Side-chain replacements in a minibinder for a Plectus sambesii FHA domain-containing protein

The target was an FHA domain-containing protein from Plectus sambesii.

Target sequence: MLRRYTPFGLETLNLSAKVTTIGSSNCDLTIESDSLEPQHAVIEYNPVSRSFWMKDLGTSSGTIVNGQPLYGTMELKQGDQIKFGYGPEYIFEVAAQPLRDASASRRTLPPTASRLPSMNE

Starting binder sequence: SISAEYIIFNMRRIIRNMARAKSKKEARRLFRAFRAAVRELKKHKSPEARRARRELLREARRVYRRKIQ

The predicted pose of the binder on its target:
Amino acid sequence: MLRRYTPFGLETLNLSAKVTTIGSSNCDLTIESDSLEPQHAVIEYNPVSRSFWMKDLGTSSGTIVNGQPLYGTMELKQGDQIKFGYGPEYIFEVAAQPLRDASASRRTLPPTASRLPSMNE
Amino acid sequence: SISAEYIIFNMRRIIRNMARAKSKKEARRLFRAFRAAVRELKKHKSPEARRARRELLREARRVYRRKIQ
């Protein structure tokens, strides 16, 4: 599985299969910010739902997603805006889905072949 | 947007953690986090938010000064 996202320019978050720790020191993703704690948040991949989930580690400054405080665990979606504390804003970029032919999801489109037959039903 | 109540709650937690800080470095980090919360609370215009900001900033400065002396 390969994925790419760029919170500030170049992506640095490894989301491939496991737990990603986020904080100001000794974390998988280290961010320097006034309001970030050493251990601030965790992002976990759920292989059943094939999605990423984030939780705040009980920090004093909290974690904010799309302008709302994060309570408990939340699924991250393409374009979610994340602030750890009151620091810089990051954008969550969805990695490519694990080997799903996008063509299957677009049977709604390719016009010439069989577009109308599915609409007849 | 973030509620003033949530910000105020966090500001009080920061003050408590600053009072318990074991090093000047930790106290400085927490005071910087507190100042970031002050900037966020300034976006709220209510008299209650302004009063809380004033009171909490005064208390935070008192705690901070004691820790870095």
């Amino acid at each position: 599985m390969l994925r790419r996202y760029t919170p500030f320019g170049l992506e640095t978050l490894n989301l491939s299969a496991k737990v990603t720790t986020i904080g100001s020191s000794n974390c998988d993703l280290t961010i320097e910010s006034d309001s970030l704690e050493p251990q601030h948040a965790v992002i976990e991949y759920n292989p059943v739902s094939r999605s990423f989930w984030m939780k705040d580690l009980g920090t004093s400054s909290g974690t904010i997603v799309n302008g709302q405080p994060l309570y408990g665990t939340m699924e991250l979606k393409q374009g979610d805006q994340i602030k750890f504390g009151y620091g810089p804003e990051y954008i969550f970029e969805v990695a490519a889905q694990p080997l799903r032919d996008a063509s299957a999801s677009r049977r709604t489109l390719p016009p010439t072949a069989s577009r109308l037959p599915s609409m007849n039903e | 947007s973030i509620s003033a109540e949530y910000i105020i709650f966090n500001m009080r937690r920061i003050i408590r953690n600053m009072a318990r800080a074991k090093s000047k470095k930790e106290a400085r980090r927490l005071f910087r986090a507190f100042r970031a919360a002050v900037r966020e609370l300034k976006k709220h215009k209510s008299p209650e938010a302004r009063r809380a900001r004033r009171e909490l900033l005064r208390e935070a400065r008192r705690v901070y000064r004691r820790k870095i002396q």

All structures, and all judgments of whether a change raised, lowered or preserved binding, were computed rather than measured.

The binder variant carrying N10->Q and K45->P was compared with the starting design, and its predicted binding was judged worse. N10, in the first helix, had rested against target S60 and S61 and formed hydrogen bonds to the S61 backbone and to target Y86. K45, in a loop, had no lasting contact with the target. The variant could not be placed reliably, and this comparison alone could not apportion the loss between the replacements.

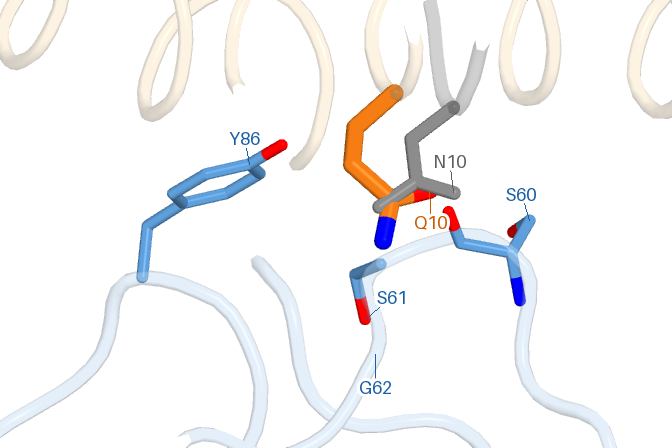
Binder N10->Q beside target S60, S61, G62 and Y86, with the old side chain in gray, the new one in orange and target residues in blue. Only one of the repeated predictions is pictured each time, with dashes for its possible hydrogen bonds; the text follows the consensus of the predictions, so the two can differ.

With N10->Q alone in place, predicted binding was weaker than for the starting design, and the binding mode was again uncertain. This replacement was therefore harmful even without the proline. Glutamine keeps the amide but carries it one methylene farther out, which probably spoiled a geometry that engaged target S61 and Y86 at once.

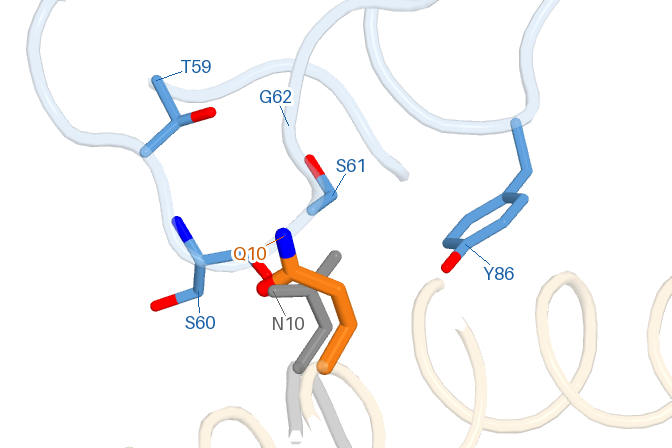
Binder N10->Q beside target T59, S60, S61, G62 and Y86.

With N10->L, computed binding came out much weaker than for the starting design, and no dependable complex emerged. Leucine is close to asparagine in size, but its side chain cannot form hydrogen bonds. Together with the glutamine result, this suggested that the site required both a polar group and a short reach.

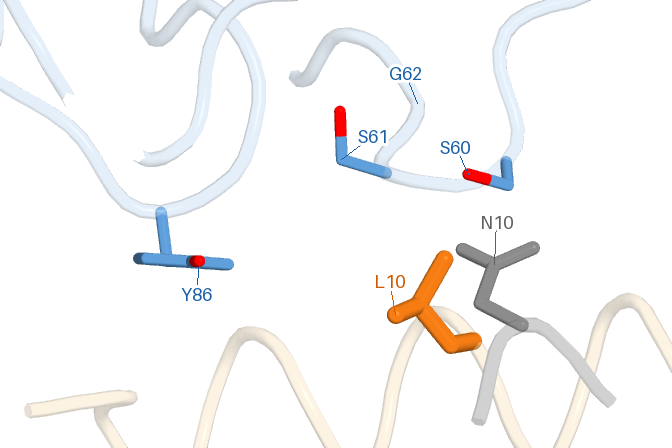
Binder N10->L beside target S60, S61, G62 and Y86.

Following R29->E, the modelled complex showed severely impaired binding. R29, in the binder's second helix, had lain against target P38, whereas the glutamate variant had no well-defined position on the target. The replacement shortened the side chain and reversed its charge near target D34 and E37, so lost packing and repulsion may both have contributed.

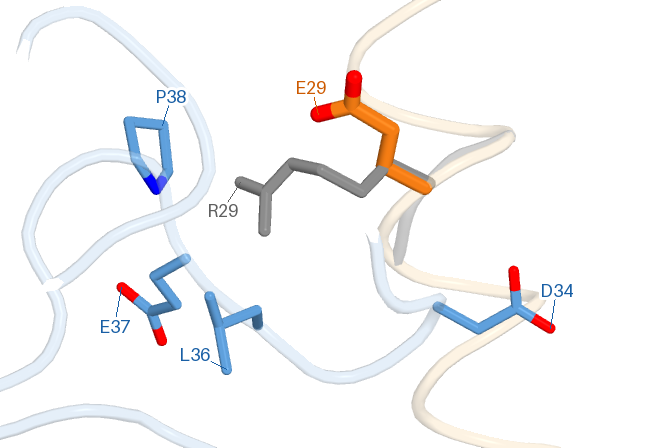
Binder R29->E, overlaid on the earlier design's pose, with target D34, L36, E37 and P38.

Owing to E40->L, the predicted complex weakened greatly. E40, in the second helix, had packed against target Y86. Leucine might seem a suitable neighbor for an aromatic ring, but the variant's placement was unreliable and the contacts offered no explanation. The unbranched stem or polar tip of glutamate may have fitted this site better.

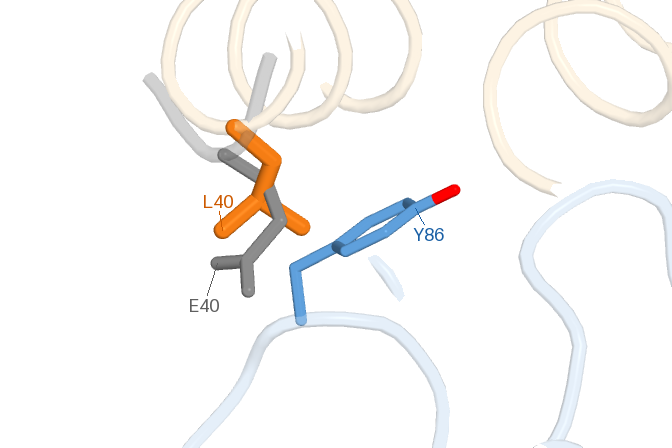
Binder E40->L beside target Y86.

Predicted affinity following A37->P, with the starting design as reference, decreased sharply. Binder A37 had also rested against target Y86, and no credible arrangement was found for the variant. Proline lacks the backbone amide hydrogen needed within a helix, so it probably distorted the segment that presented A37 and E40 to the tyrosine.

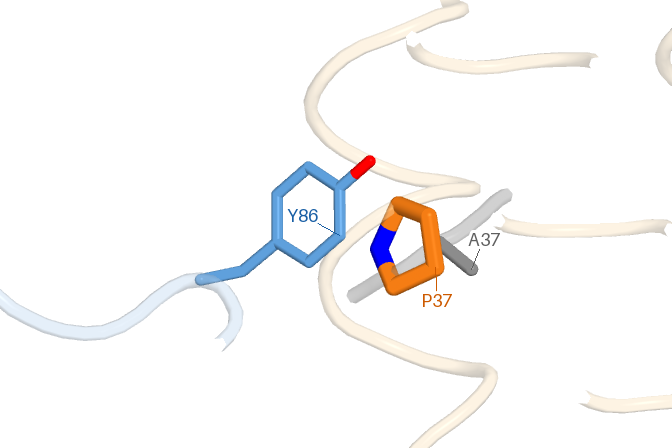
Binder A37->P beside target Y86.

The N17->G variant was assessed against the starting design, and its computed binding was judged worse. N17, in the first helix, had formed a hydrogen bond to target S60, while the glycine variant's contacts could not be established. Glycine removes the bonding side chain and tends to destabilize helices, and either effect could have accounted for the loss.

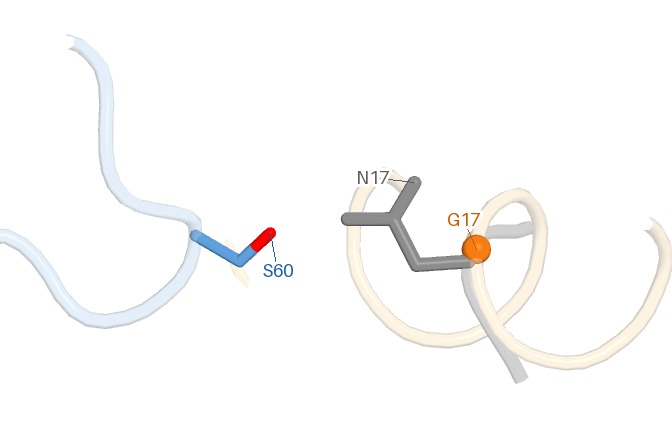
Binder N17->G beside target S60.

With A36->Y in place, modelled binding was far weaker than for the starting design. Binder A36 had sat against target Y86 on the second helix. The variant did not settle into a clear binding mode, plausibly because a space suited to a methyl group could not admit an aromatic ring.

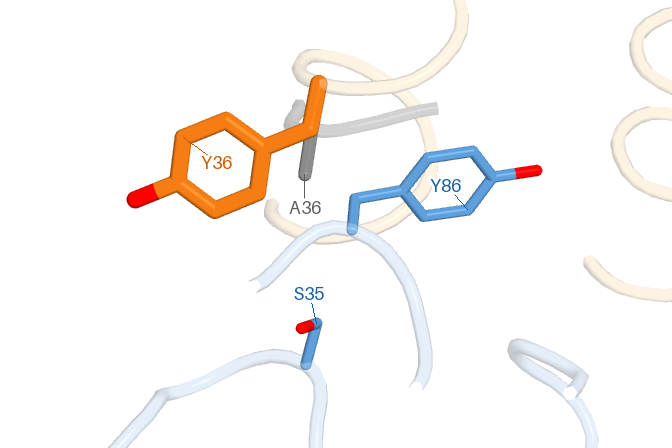
Binder A36->Y beside target S35 and Y86.

With I7->L, predicted binding came out much stronger than for the starting design. In the binder's first helix, I7 had only grazed target Y86, whereas L7 packed against it. Binder Y6 also gained a hydrogen bond to the backbone of target S61. Leucine branches one carbon farther from the backbone than isoleucine, which apparently let it meet the ring and seat the helix better. This variant became the working design.

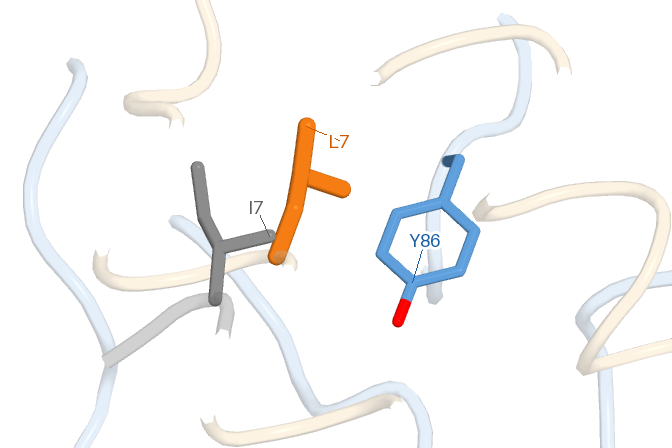
Binder I7->L beside target Y86.

Following L7->F and R13->V, the computed complex showed greatly impaired binding relative to the working design. L7 had packed against target Y86, while R13, farther along the first helix, had hydrogen-bonded to the backbone of target G58 and leaned on S60. The variant's position was unresolved. Phenylalanine may have been too bulky, and valine cannot supply arginine's hydrogen bond, but the two effects were not separated.

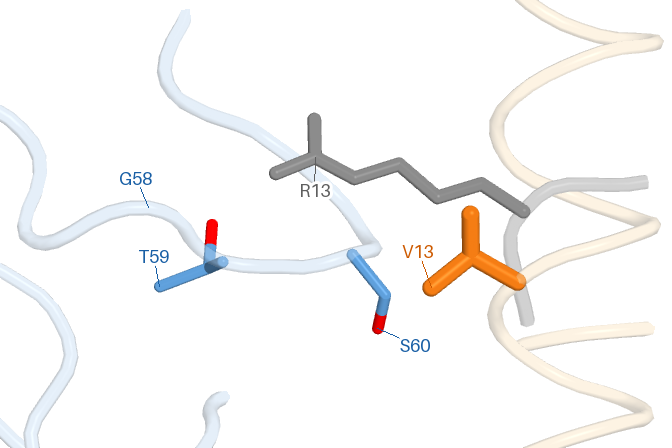
Binder R13->V beside target G58, T59 and S60.

With R20->K and F31->Y, the complex was predicted to hold about as well as before. Neither binder position, in the first and second helix respectively, made sustained contact with the target before or after these conservative replacements. The hydrogen bond from binder R13 to the backbone of target G58 disappeared without an evident penalty. The working design was kept unchanged.

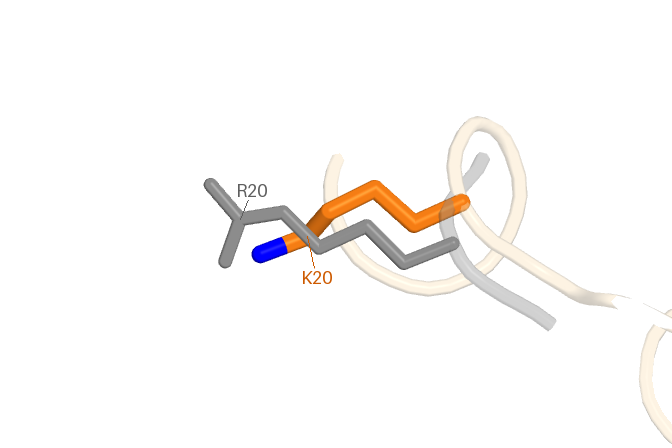
Binder R20->K, with no target residue near enough to be drawn.

Predicted affinity following I2->E and R29->T, with the working design as reference, decreased steeply. I2, in the binder's N-terminal loop, had packed against target I64 and Y86, and R29 against target P38. No trustworthy complex was obtained. The replacements put a charge at a hydrophobic contact and shortened the side chain reaching P38, so either could have been responsible.

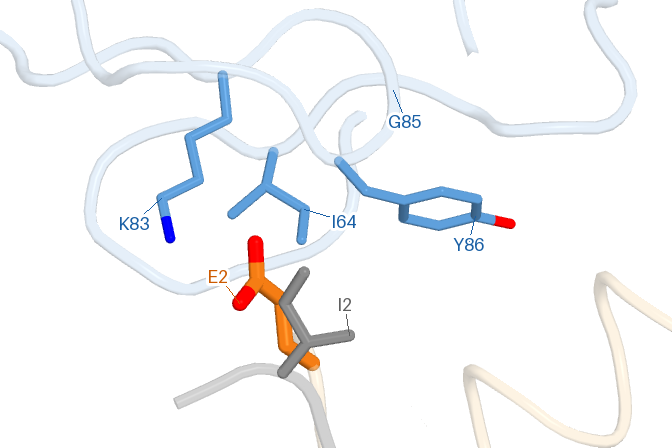
Binder I2->E, overlaid on the earlier design's pose, with target I64, K83, G85 and Y86.

The R32->F variant was weighed against the working design, and its predicted binding was judged far worse. R32, in the second helix, lay against target D34, with which it had also formed a salt bridge in the starting design. F32 made only glancing contact with that residue. A rigid, uncharged ring was presumably a poor partner for the carboxylate.

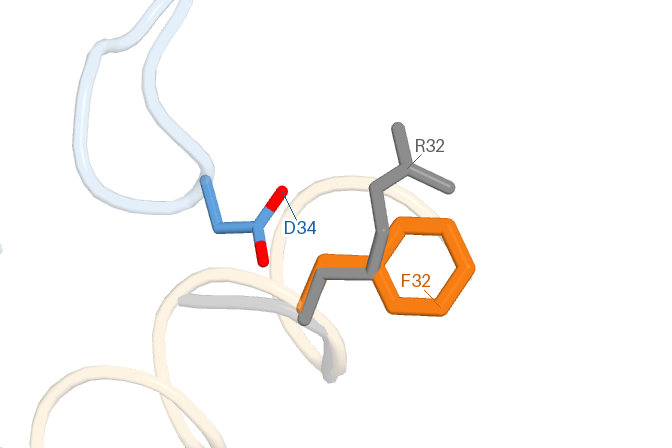
Binder R32->F beside target D34.

With R32->V in place, computed binding was weaker than for the working design, although the loss was smaller than with phenylalanine. V32 still packed against target D34, which may explain the milder outcome. Both replacements removed a positive charge beside the aspartate, suggesting that contact alone did not substitute for electrostatic complementarity.

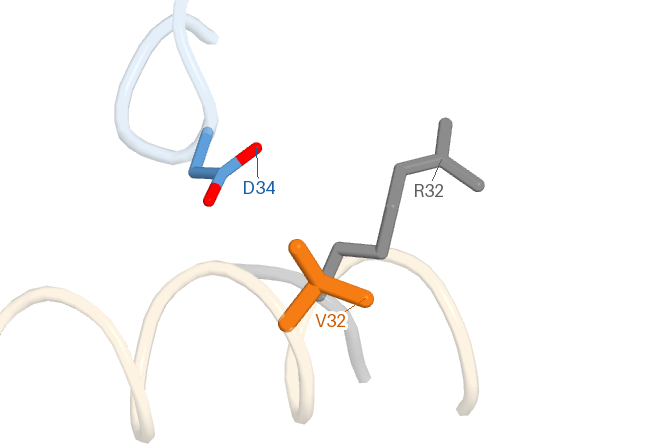
Binder R32->V beside target D34.

With A36->H and A37->D, modelled binding came out far weaker than for the working design. In that design, binder A36 only brushed target D34, S35 and Y86, while A37 packed against Y86. The variant could not be positioned with confidence. Crowding by histidine and a carboxylate forced against the tyrosine were both plausible causes, and neither was isolated.

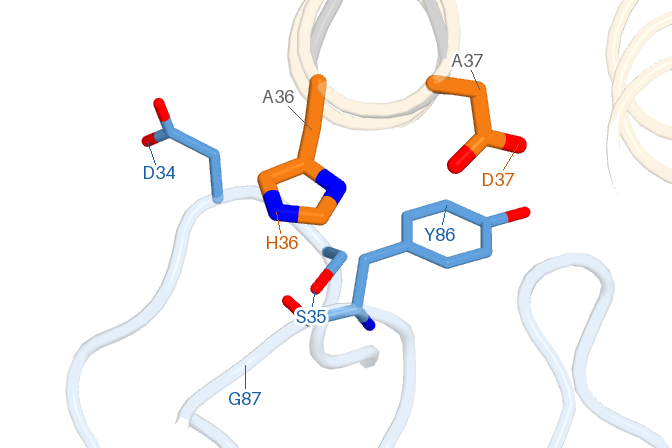
Binder A36->H and A37->D, overlaid on the earlier design's pose, with target D34, S35, Y86 and G87.

Following L7->K, the predicted complex showed severely impaired binding. The packing of binder L7 against target Y86 gave way to an ill-defined binding mode. Lysine can interact favorably with aromatic rings, but here its flexible, charged side chain apparently could not replace a compact hydrophobic one.

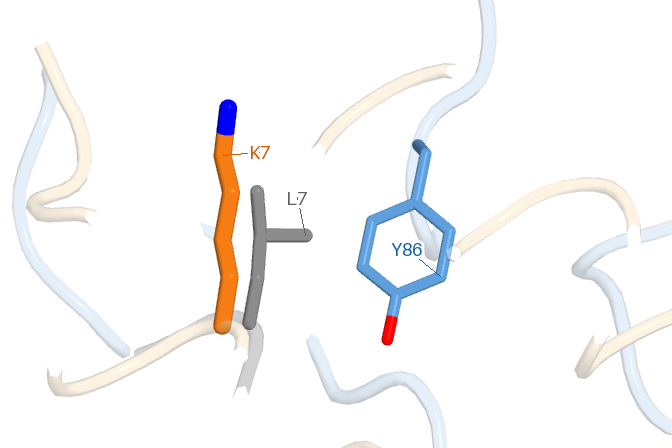
Binder L7->K, overlaid on the earlier design's pose, with target Y86.

Owing to A4->P and L30->Y, the modelled complex strengthened greatly. Binder position 4, near the start of the first helix, had no persistent target contact as either residue. In the second helix, L30 had lightly touched target S60, and Y30 lightly touched both S60 and E37. These small changes did not explain so large a gain. Proline is often well tolerated in a helix's first turn, and tyrosine offers a hydroxyl to polar surroundings, but neither could be credited individually. Both were carried into the working design.

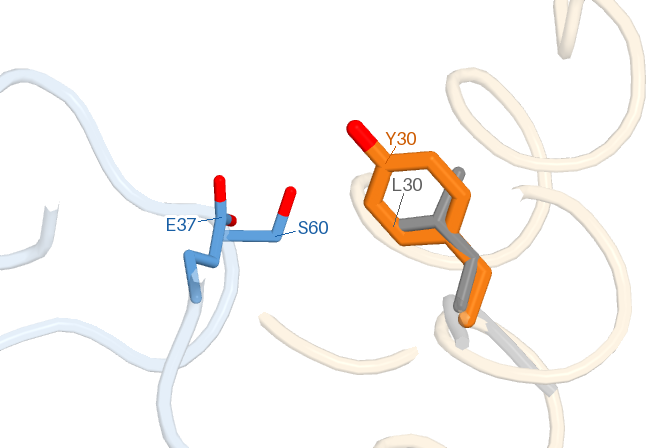
Binder L30->Y beside target E37 and S60.

Predicted affinity following L7->I, with the new working design as reference, decreased sharply. The restored isoleucine again made only marginal contact with target Y86, and binder Y6 lost its hydrogen bond to the backbone of target S61. This mirrored the earlier gain and indicated that side-chain shape mattered beyond hydrophobicity, even with P4 and Y30 present. L7 was retained.

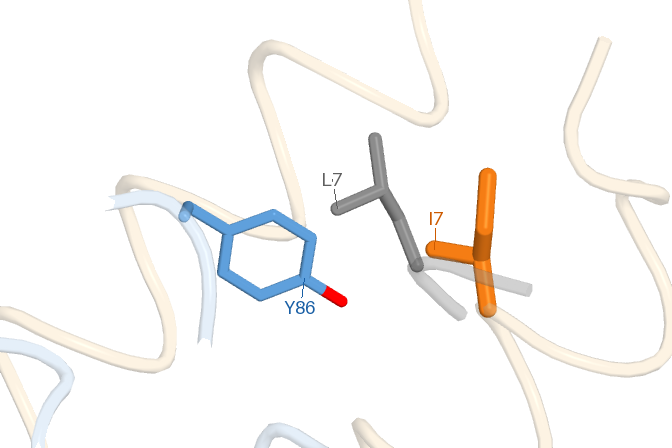
Binder L7->I beside target Y86.

The best design overall carried A4->P, I7->L and L30->Y. It had a confidently modelled interface and was predicted to bind far better than the starting design.

Final binder sequence: SISPEYLIFNMRRIIRNMARAKSKKEARRYFRAFRAAVRELKKHKSPEARRARRELLREARRVYRRKIQ

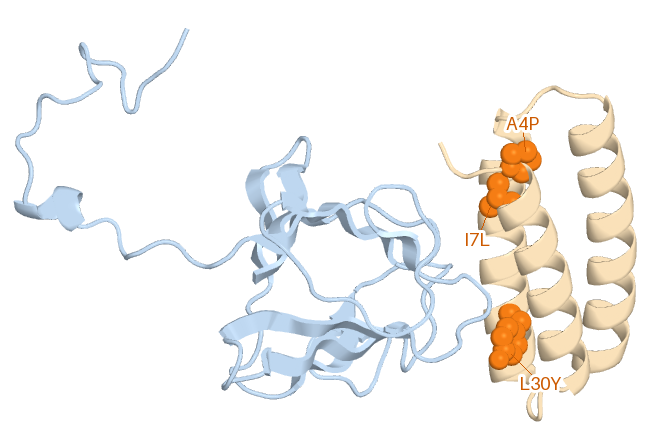
The whole final complex, with the target in pale blue, the binder in pale orange and the side chains that differ from the start as orange spheres.

Taken together, the predictions favored a binder that closely surrounded target Y86, using a hydrophobic I2, leucine at position 7, a small A37 and glutamate at position 40, with alanine kept at neighboring position 36. Along the target's G58 to S61 loop, they favored hydrogen bonding from the short amides of N10 and N17, accompanied by contacts from binder Y6, R13 and I14. Y6 also covered target I64 and P69. Near target D34, E37 and P38, they favored arginine at binder positions 29 and 32, and in the final model binder R39 formed a salt bridge with D34, although it was never varied. P4 and Y30 were supported only as a pair.

The predictions argued against isoleucine or lysine at binder position 7, a longer or nonpolar side chain at 10, glycine at 17, a negative charge at 29, hydrophobic replacements at 32, bulk at 36, proline at 37 and leucine at 40.